# A helical minibinder against an Enterobacterales holin

Our starting design was an 86-residue minibinder, two helices joined by a short loop, lying lengthwise along the helices of its target, a holin from Enterobacterales.

The target sequence: MSLEFGEGLQALFFALVASGLSIWLRGLNSAINQLREEQARMRETFQLKADAVRDQEQIMSMLSDIKQSMERTTERIDRLISGTGGHG

The starting design: SYLEEAIEIASEIIAELESDAQRLQDKIEELERKLEESSDEEDAARLRRQIRLLKKVRDKYREGARFFKGFKRALERELAEEERSQ

Predicted structure:
């Protein structure tokens, strides 16, 4: 009885975390895409100096690395949750 | 146990989020120094926009770090209660 209650509560807890993570990731992706779109607009409409182009490239590389890292972490959490067996 | 594994994962996530936020902060400070030295209005406008957008992303990472710190504390309380029940 207590084990079943604990397992159900655990599953609910992880489901709430997964939902919060999904919402946070969508907000993060939106912010990153907004930055990417602005950088592309600058390149299309302005003759950028080499320093400015280098800044943009560094920012884009950093954001790509960060986003990829968080996607891997999300997959790890999903595997942990799925490892408990079927989701009912 | 599941709680111990989840606490470890949460700790890793927190460390990564704080490291990423610090990398963003370092870049923001670099661009702020360039803005202070800029005499070109177009360059200054570009820098201000880049800084503003980077701060938005940094703040999202800081929000994430706070969320997972709260999550980790909740897991630690559950683990401590489980150990007392045994």
């Amino acid at each position: 009885m207590s084990l079943e209650f604990g397992e159900g509560l655990q599953a609910l807890f992880f489901a709430l975390v997964a939902s919060g993570l999904s919402i946070w990731l969508r907000g993060l992706n939106s912010a990153i895409n907004q930055l990417r779109e602005e950088q592309a607009r600058m390149r299309e409409t302005f003759q950028l100096k080499a320093d400015a182009v280098r800044d943009q490239e560094q920012i884009m590389s950093m954001l790509s690395d960060i986003k990829q890292s968080m996607e891997r972490t999300t997959e790890r959490i999903d595997r942990l949750i799925s490892g408990t067996g079927g989701h009912g | 146990s599941y709680l111990e594994e989840a606490i470890e994962i949460a700790s890793e996530i927190i460390a990564e989020l704080e490291s990423d936020a610090q990398r963003l902060q370092d870049k923001i400070e670099e661009l702020e120094r360039k803005l202070e030295e800029s005499s070109d209005e177009e360059d200054a406008a570009r820098l201000r926009r880049q800084i503003r957008l980077l701060k938005k992303v940094r703040d999202k990472y800081r929000e994430g770090a706070r969320f997972f710190k709260g999550f980790k504390r909740a897991l630690e309380r559950e683990l401590a209660e489980e150990e007392r029940s045994q």

All structures and changes in binding were computed, not measured.

The binder's first helix ran past target Leu80, Ile77, Ile66 and Met62. Near the turn, binder Lys34 and Asp40 met opposite charges, and the second helix came back past target Met42, Leu35, Leu28 and Phe13. Every mutation was made in the binder, and each variant was compared with the parent sequence, meaning the best design up to that point.

1. The predicted binding outcome for Ile9 to Tyr, Arg49 to Ala and Leu54 to Arg was a large loss. In the parent, Ile9 lay against target Arg76 and Leu80, Arg49 paired with target Glu38, and Leu54 sat between target Leu35 and Ile59. The variant could not be placed reliably. A charge among those hydrophobic side chains was a plausible cause, but it was not tested alone.

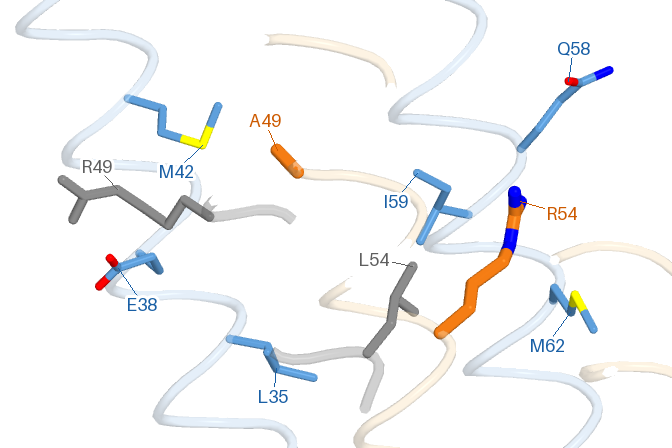
Leu54 to Arg and Arg49 to Ala, with old side chains gray, new ones orange, and target residues including Leu35, Glu38 and Ile59 blue. Only one of the repeated predictions is pictured each time, with dashes for its possible hydrogen bonds; the discussion ignores those that don't recur across predictions.

2. For Asp20 to Asn with Leu24 to Val, the computed effect on binding was essentially null. Asn20 touched target Ile66 as the aspartate had, while the shorter valine kept target Met62 but no longer reached Ile66. The pair was tolerated but not kept.

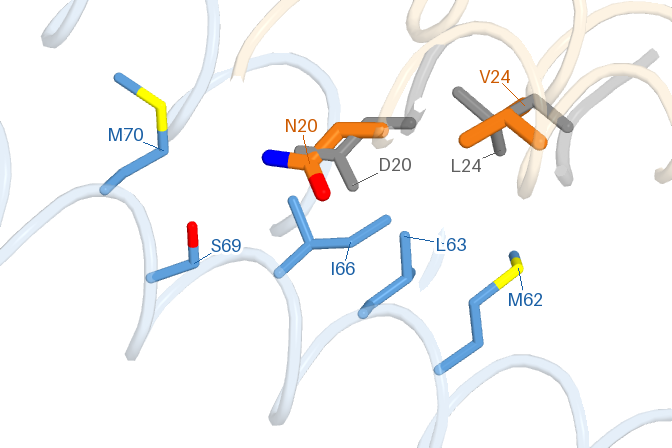
Asp20 to Asn and Leu24 to Val beside target Met62, Ile66 and Ser69.

3. The binder was next modified through Arg23 to Tyr and Leu53 to Ile, and its predicted affinity fell. Arg23 had rested on target Met62, and Leu53 among target Gln34, Leu35 and Glu38. Isoleucine branches closer to the backbone and may have fitted less well, but there was no dependable model of the complex to check.

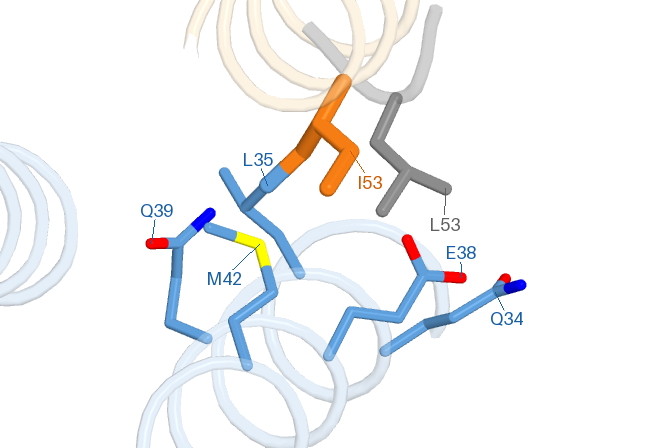
Leu53 to Ile among target Gln34, Leu35 and Glu38.

4. As a result of Leu31 to Asn, Lys60 to Phe and Phe71 to Tyr, modelled affinity decreased. Position 60 exchanged a backbone hydrogen bond with target Trp24 and contacts with Gly27 and Leu28 for packing against target Leu21, Trp24 and Met70. Tyr71 hydrogen-bonded to target Gln10 but left Phe13 and Val17, while position 31 stayed peripheral. The whole binder shifted, and the new contacts apparently did not repay those lost.

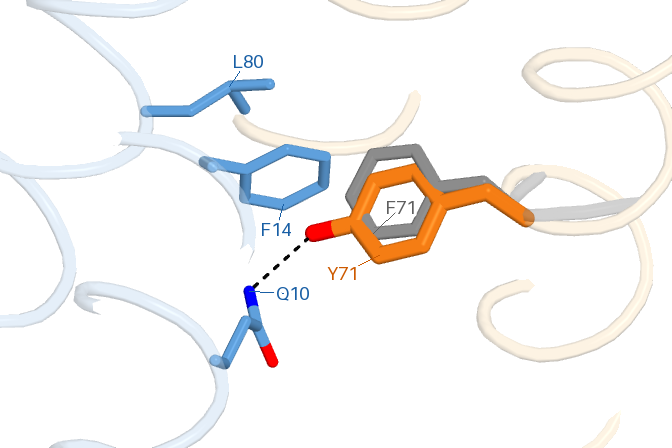
Phe71 to Tyr near target Gln10, Phe14 and Leu80, with the old binder laid onto the new pose.

5. With Lys27 to Gln and Arg49 to Val introduced, binding was expected to weaken. Gln27 stayed against target Ile59 and Met62 but lost the hydrogen bond to Gln58. Val49 kept target Met42 but gave up the salt bridge to Glu38. Either missing polar link could have mattered.

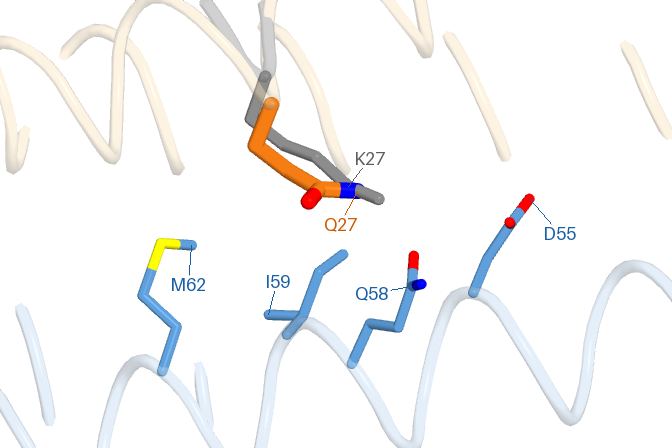
Lys27 to Gln beside target Gln58, Ile59 and Met62.

6. The Tyr2 to Pro variant was predicted to bind about as well as the parent sequence. The tyrosine had touched target Gln10 and Thr84, whereas proline found no lasting partner, suggesting that this tip of the helix contributed little. The starting design remained the parent.

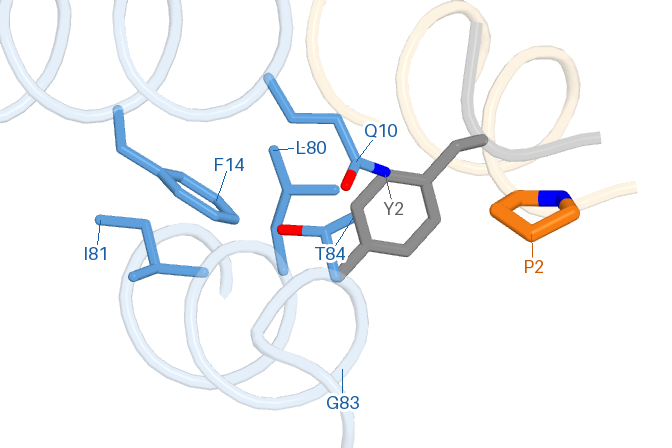
Tyr2 to Pro near target Gln10 and Thr84.

7. The computed binding outcome for Asp20 to Asn, Leu31 to Phe and Gln50 to Asn was a gain. Asn20 traded contact with target Ile66 for a hydrogen bond to Ser69. The larger Phe31 settled against target Asp55 and Ile59, which leucine had only grazed, and Asn50 preserved both the hydrogen bond to target Gln39 and contact with Ile59. Fuller packing and the new hydrogen bond may both have helped. All three mutations entered the parent sequence.

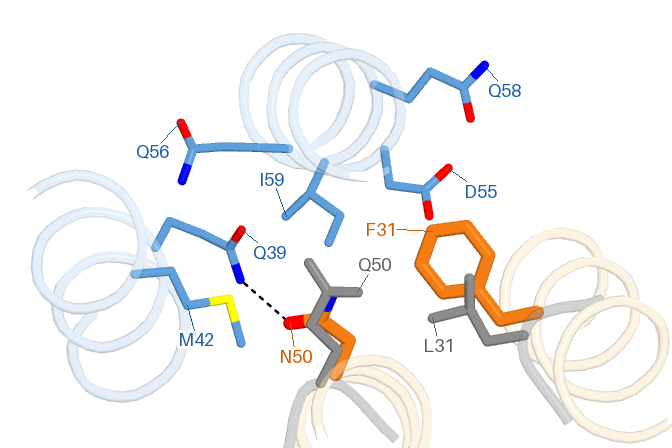
Gln50 to Asn and Leu31 to Phe with target Gln39, Asp55 and Ile59.

8. For Ile13 to Lys, the predicted effect on binding was unfavorable. Isoleucine had lain against target Arg76 and Ile77, and lysine hydrogen-bonded to target Thr73 instead. Nearby, binder Glu16 lost its salt bridge to target Arg72. A hydrophobic side chain probably suited this spot better than a positive charge so close to the target's arginines.

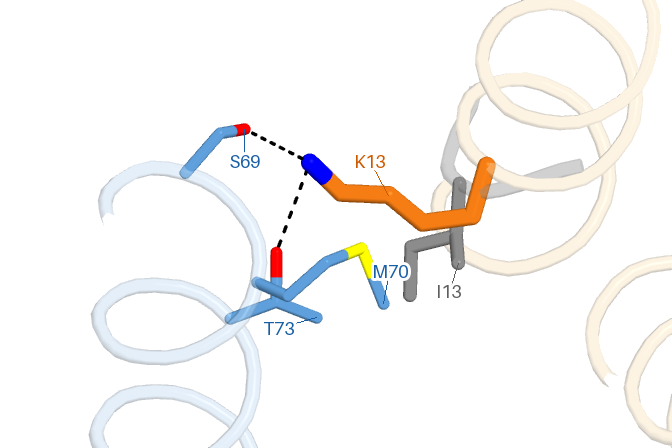
Ile13 to Lys near target Ser69, Met70 and Thr73, with the old binder laid onto the new pose.

9. The binder was then altered through Leu47 to Lys, Gly64 to Gln and Phe67 to Met, and its modelled affinity fell sharply. Positions 47 and 67 made only glancing contact before and after. Gly64 had just brushed target Trp24, whereas glutamine reached target Leu21. The binder shifted, and its Ile9, Glu12 and Ile13 lost their packing against target Arg76, perhaps because of the added bulk at position 64.

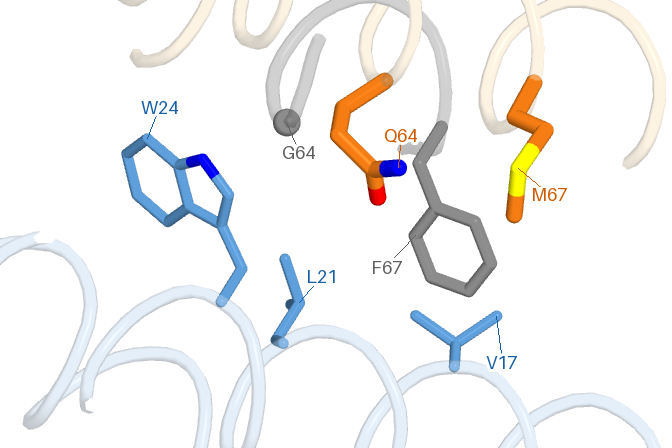
Phe67 to Met and Gly64 to Gln beside target Val17, Leu21 and Trp24.

10. As a result of Phe31 to Val and Phe71 to Trp, predicted affinity decreased. The small valine let go of target Asp55 and Ile59. Tryptophan kept target Val17 but exchanged Phe13 and Leu80 for Phe14. This fitted a useful role for the ring at position 31, although either mutation could have been responsible.

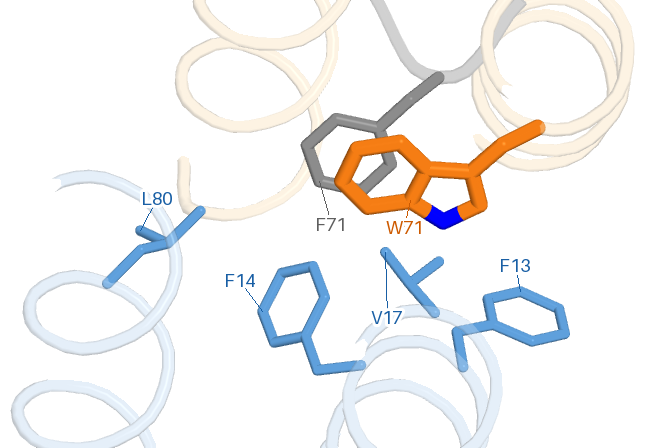
Phe71 to Trp among target Phe13, Phe14, Val17 and Leu80.

11. With Phe71 to Leu introduced, binding was expected to stay about the same. Leucine held on to target Phe13 while losing Val17 and Leu80, so a smaller hydrophobic side chain seemed sufficient here. The parent kept its phenylalanine.

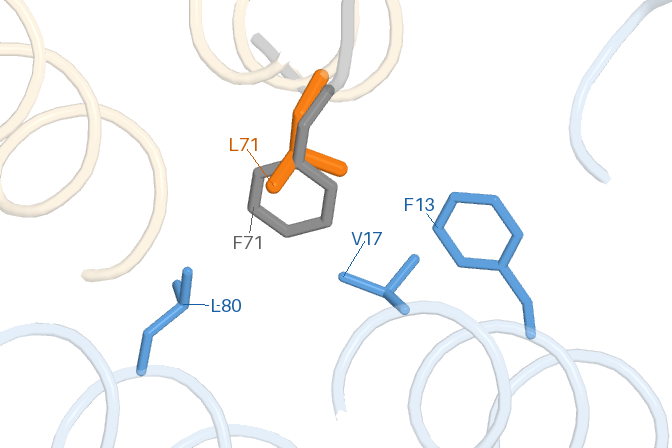
Phe71 to Leu beside target Phe13, Val17 and Leu80.

12. The Gly64 to Gln variant was predicted to bind far less tightly than the parent sequence. No trustworthy bound arrangement emerged, but this time the mutation stood alone. Glycine has no side chain, and I would infer that its faint contact with target Trp24 concealed a need for space. That could also explain the ninth variant.

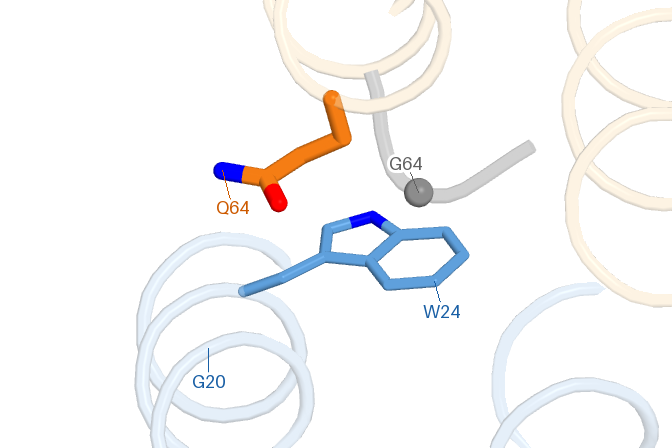
Gly64 to Gln opposite target Gly20 and Trp24.

13. The modelled binding outcome for Ala6 to Arg was a gain. Alanine had scarcely reached target Leu80 and Thr84. Arginine stretched along target Phe14 and Leu80 and hydrogen-bonded to the Leu80 backbone. Its long stem and polar tip apparently suited this site, even though binder Arg46 lost its salt bridge to target Asp55. Arg6 was carried forward.

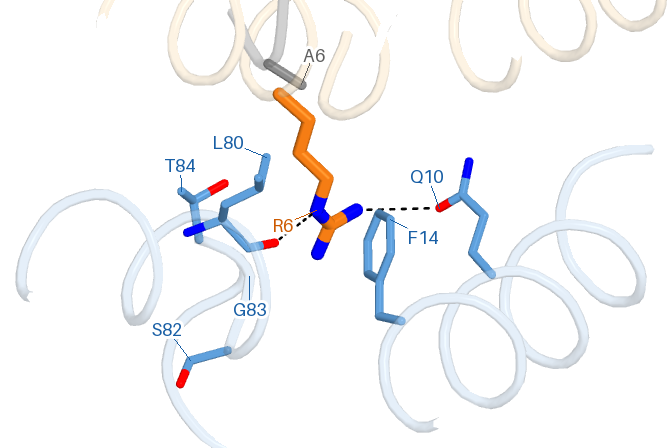
Ala6 to Arg near target Phe14, Leu80 and Thr84.

14. For Arg23 to Asn, Leu54 to Met and Lys60 to Gln, the computed effect on binding was roughly neutral. Position 23 lost its salt bridge to target Asp65. Met54 kept target Leu35 and added Met62, while Gln60 retained the lysine's contacts and added a hydrogen bond to the backbone of target Leu28. Gains and losses may have cancelled, and the parent was unchanged.

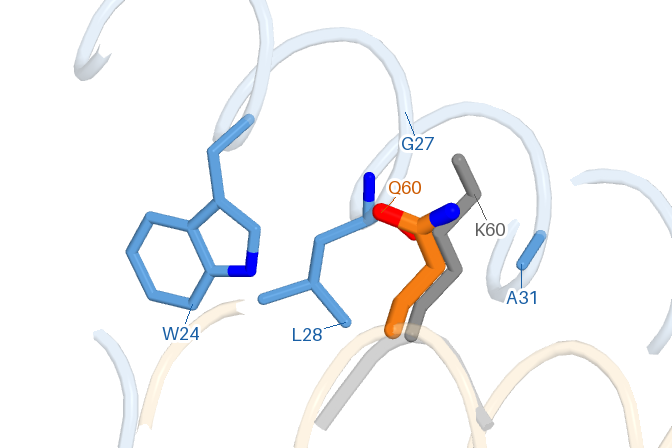
Lys60 to Gln beside target Trp24, Gly27 and Leu28.

15. When the binder was modified through Lys60 to Gln and Phe71 to Ile, its predicted affinity held steady. Gln60 again made the extra hydrogen bond to target Leu28, and Ile71 kept target Phe13 and Val17 while losing Phe14 and Leu80. Both positions seemed to allow some latitude, but neither mutation was retained.

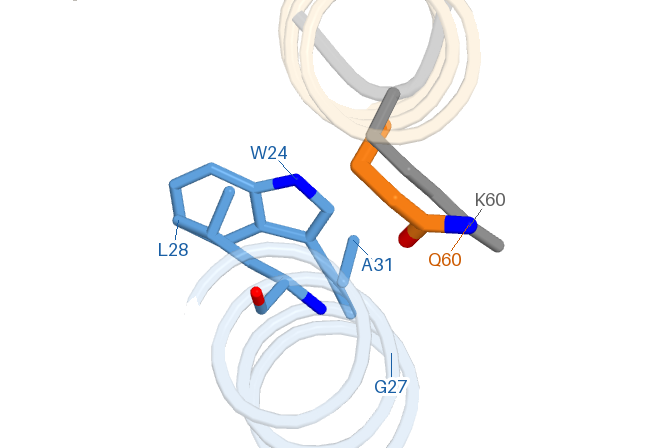
Lys60 to Gln with target Trp24, Leu28 and Ala31.

16. Following Tyr61 to Glu, modelled affinity held. The tyrosine had spanned target Leu28, Ile66 and Met70, and glutamate touched only Leu28. Binder Arg46 regained its salt bridge to target Asp55, but the contacts did not really explain why a charge was tolerated in such hydrophobic surroundings. The parent stayed as it was.

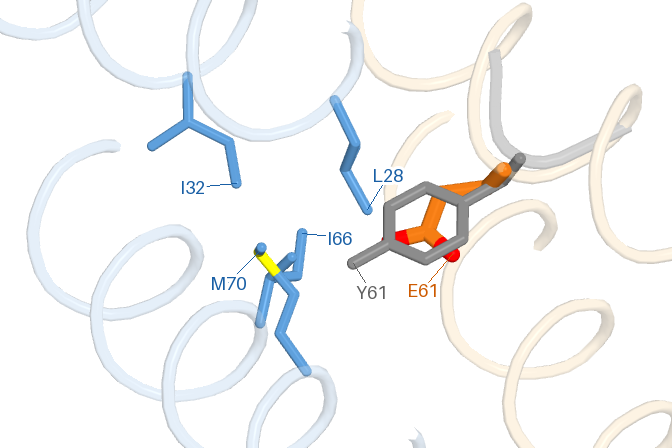
Tyr61 to Glu among target Leu28, Ile66 and Met70.

17. With Asn50 to Ser introduced, binding was expected to weaken. Serine still hydrogen-bonded to target Gln39 but fell short of Ile59, which both glutamine and asparagine had reached. Binder Arg6 and Phe71 also lost touch with target Phe14. Position 50 seemed to need some length as well as a polar group.

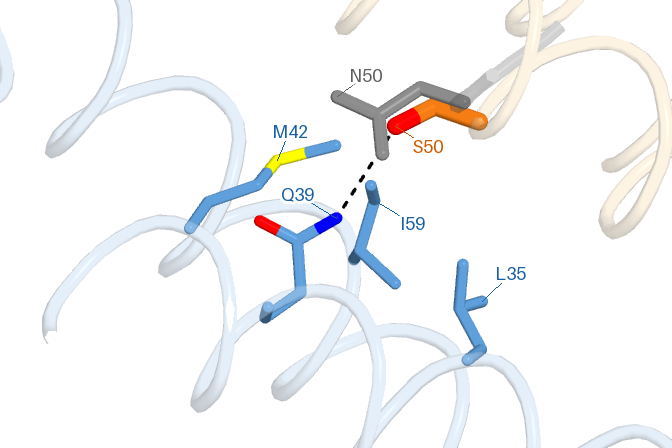
Asn50 to Ser near target Gln39, Met42 and Ile59.

18. The variant with Ala10 to Leu and Tyr61 to Leu was predicted to bind far more tightly than the parent sequence. Leu10 rested against target Leu80, which alanine had hardly reached, and Leu61 kept target Leu28 and Ile66 while releasing Met70. Elsewhere, binder Ile13 regained target Thr73, and binder Arg46 paired again with target Asp55. A closer hydrophobic fit was a reasonable explanation, though neither leucine was tested alone. Both were kept.

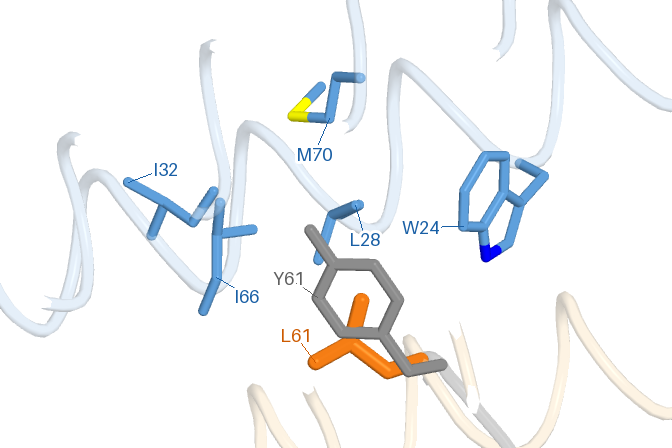
Tyr61 to Leu among target Leu28, Ile32, Ile66 and Met70.

That variant was the best overall, with far better predicted binding than the starting design and a confidently modelled interface. It carried Ala6 to Arg, Ala10 to Leu, Asp20 to Asn, Leu31 to Phe, Gln50 to Asn and Tyr61 to Leu.

The final design: SYLEERIEILSEIIAELESNAQRLQDKIEEFERKLEESSDEEDAARLRRNIRLLKKVRDKLREGARFFKGFKRALERELAEEERSQ

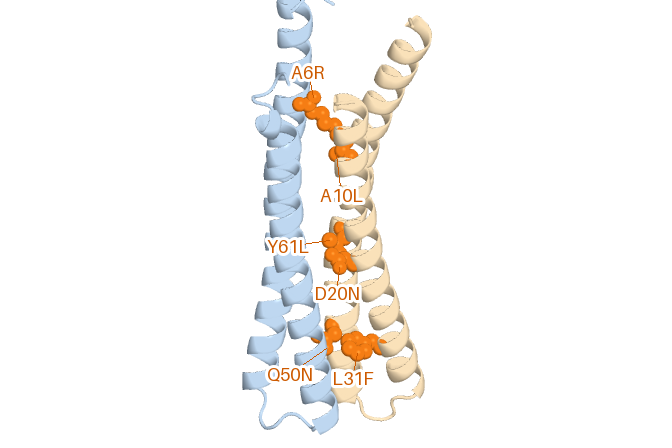
The whole final complex, with the target pale blue, the binder pale orange and the side chains that differ from the start as orange spheres.

So what did this target want? On the binder's first helix, the predictions favored side chains long enough to cover the patch around target Ile77 and Leu80: arginine at position 6 and aliphatic residues at 9, 10 and 13. Further along, the favored design had Asn20 hydrogen-bonding to target Ser69 and Phe31 covering target Ile59. Complementary charges accompanied this packing, with binder Glu12 and Glu16 facing target Arg76, binder Lys34 and Arg46 facing target Asp55, and binder Arg49 facing target Glu38.

On the second helix, the predictions favored an amide at position 50 that reached both target Gln39 and Ile59, leucines at 53 and 54 against target Leu35, and glycine at 64. Leucine at 61, against target Leu28 and Ile66, did well in company with binder Leu10. Position 60 accepted lysine or glutamine, and position 71 accepted phenylalanine, leucine or isoleucine against target Phe13.

The clearest things to avoid, each predicted from a single mutation, were the bulk of glutamine at binder position 64, a lysine at 13, and a side chain as short as serine at 50. Putting a charge at 54, shrinking 31 or removing the polar links at 27 and 49 also looked unfavorable, though those warnings came only from combined mutations.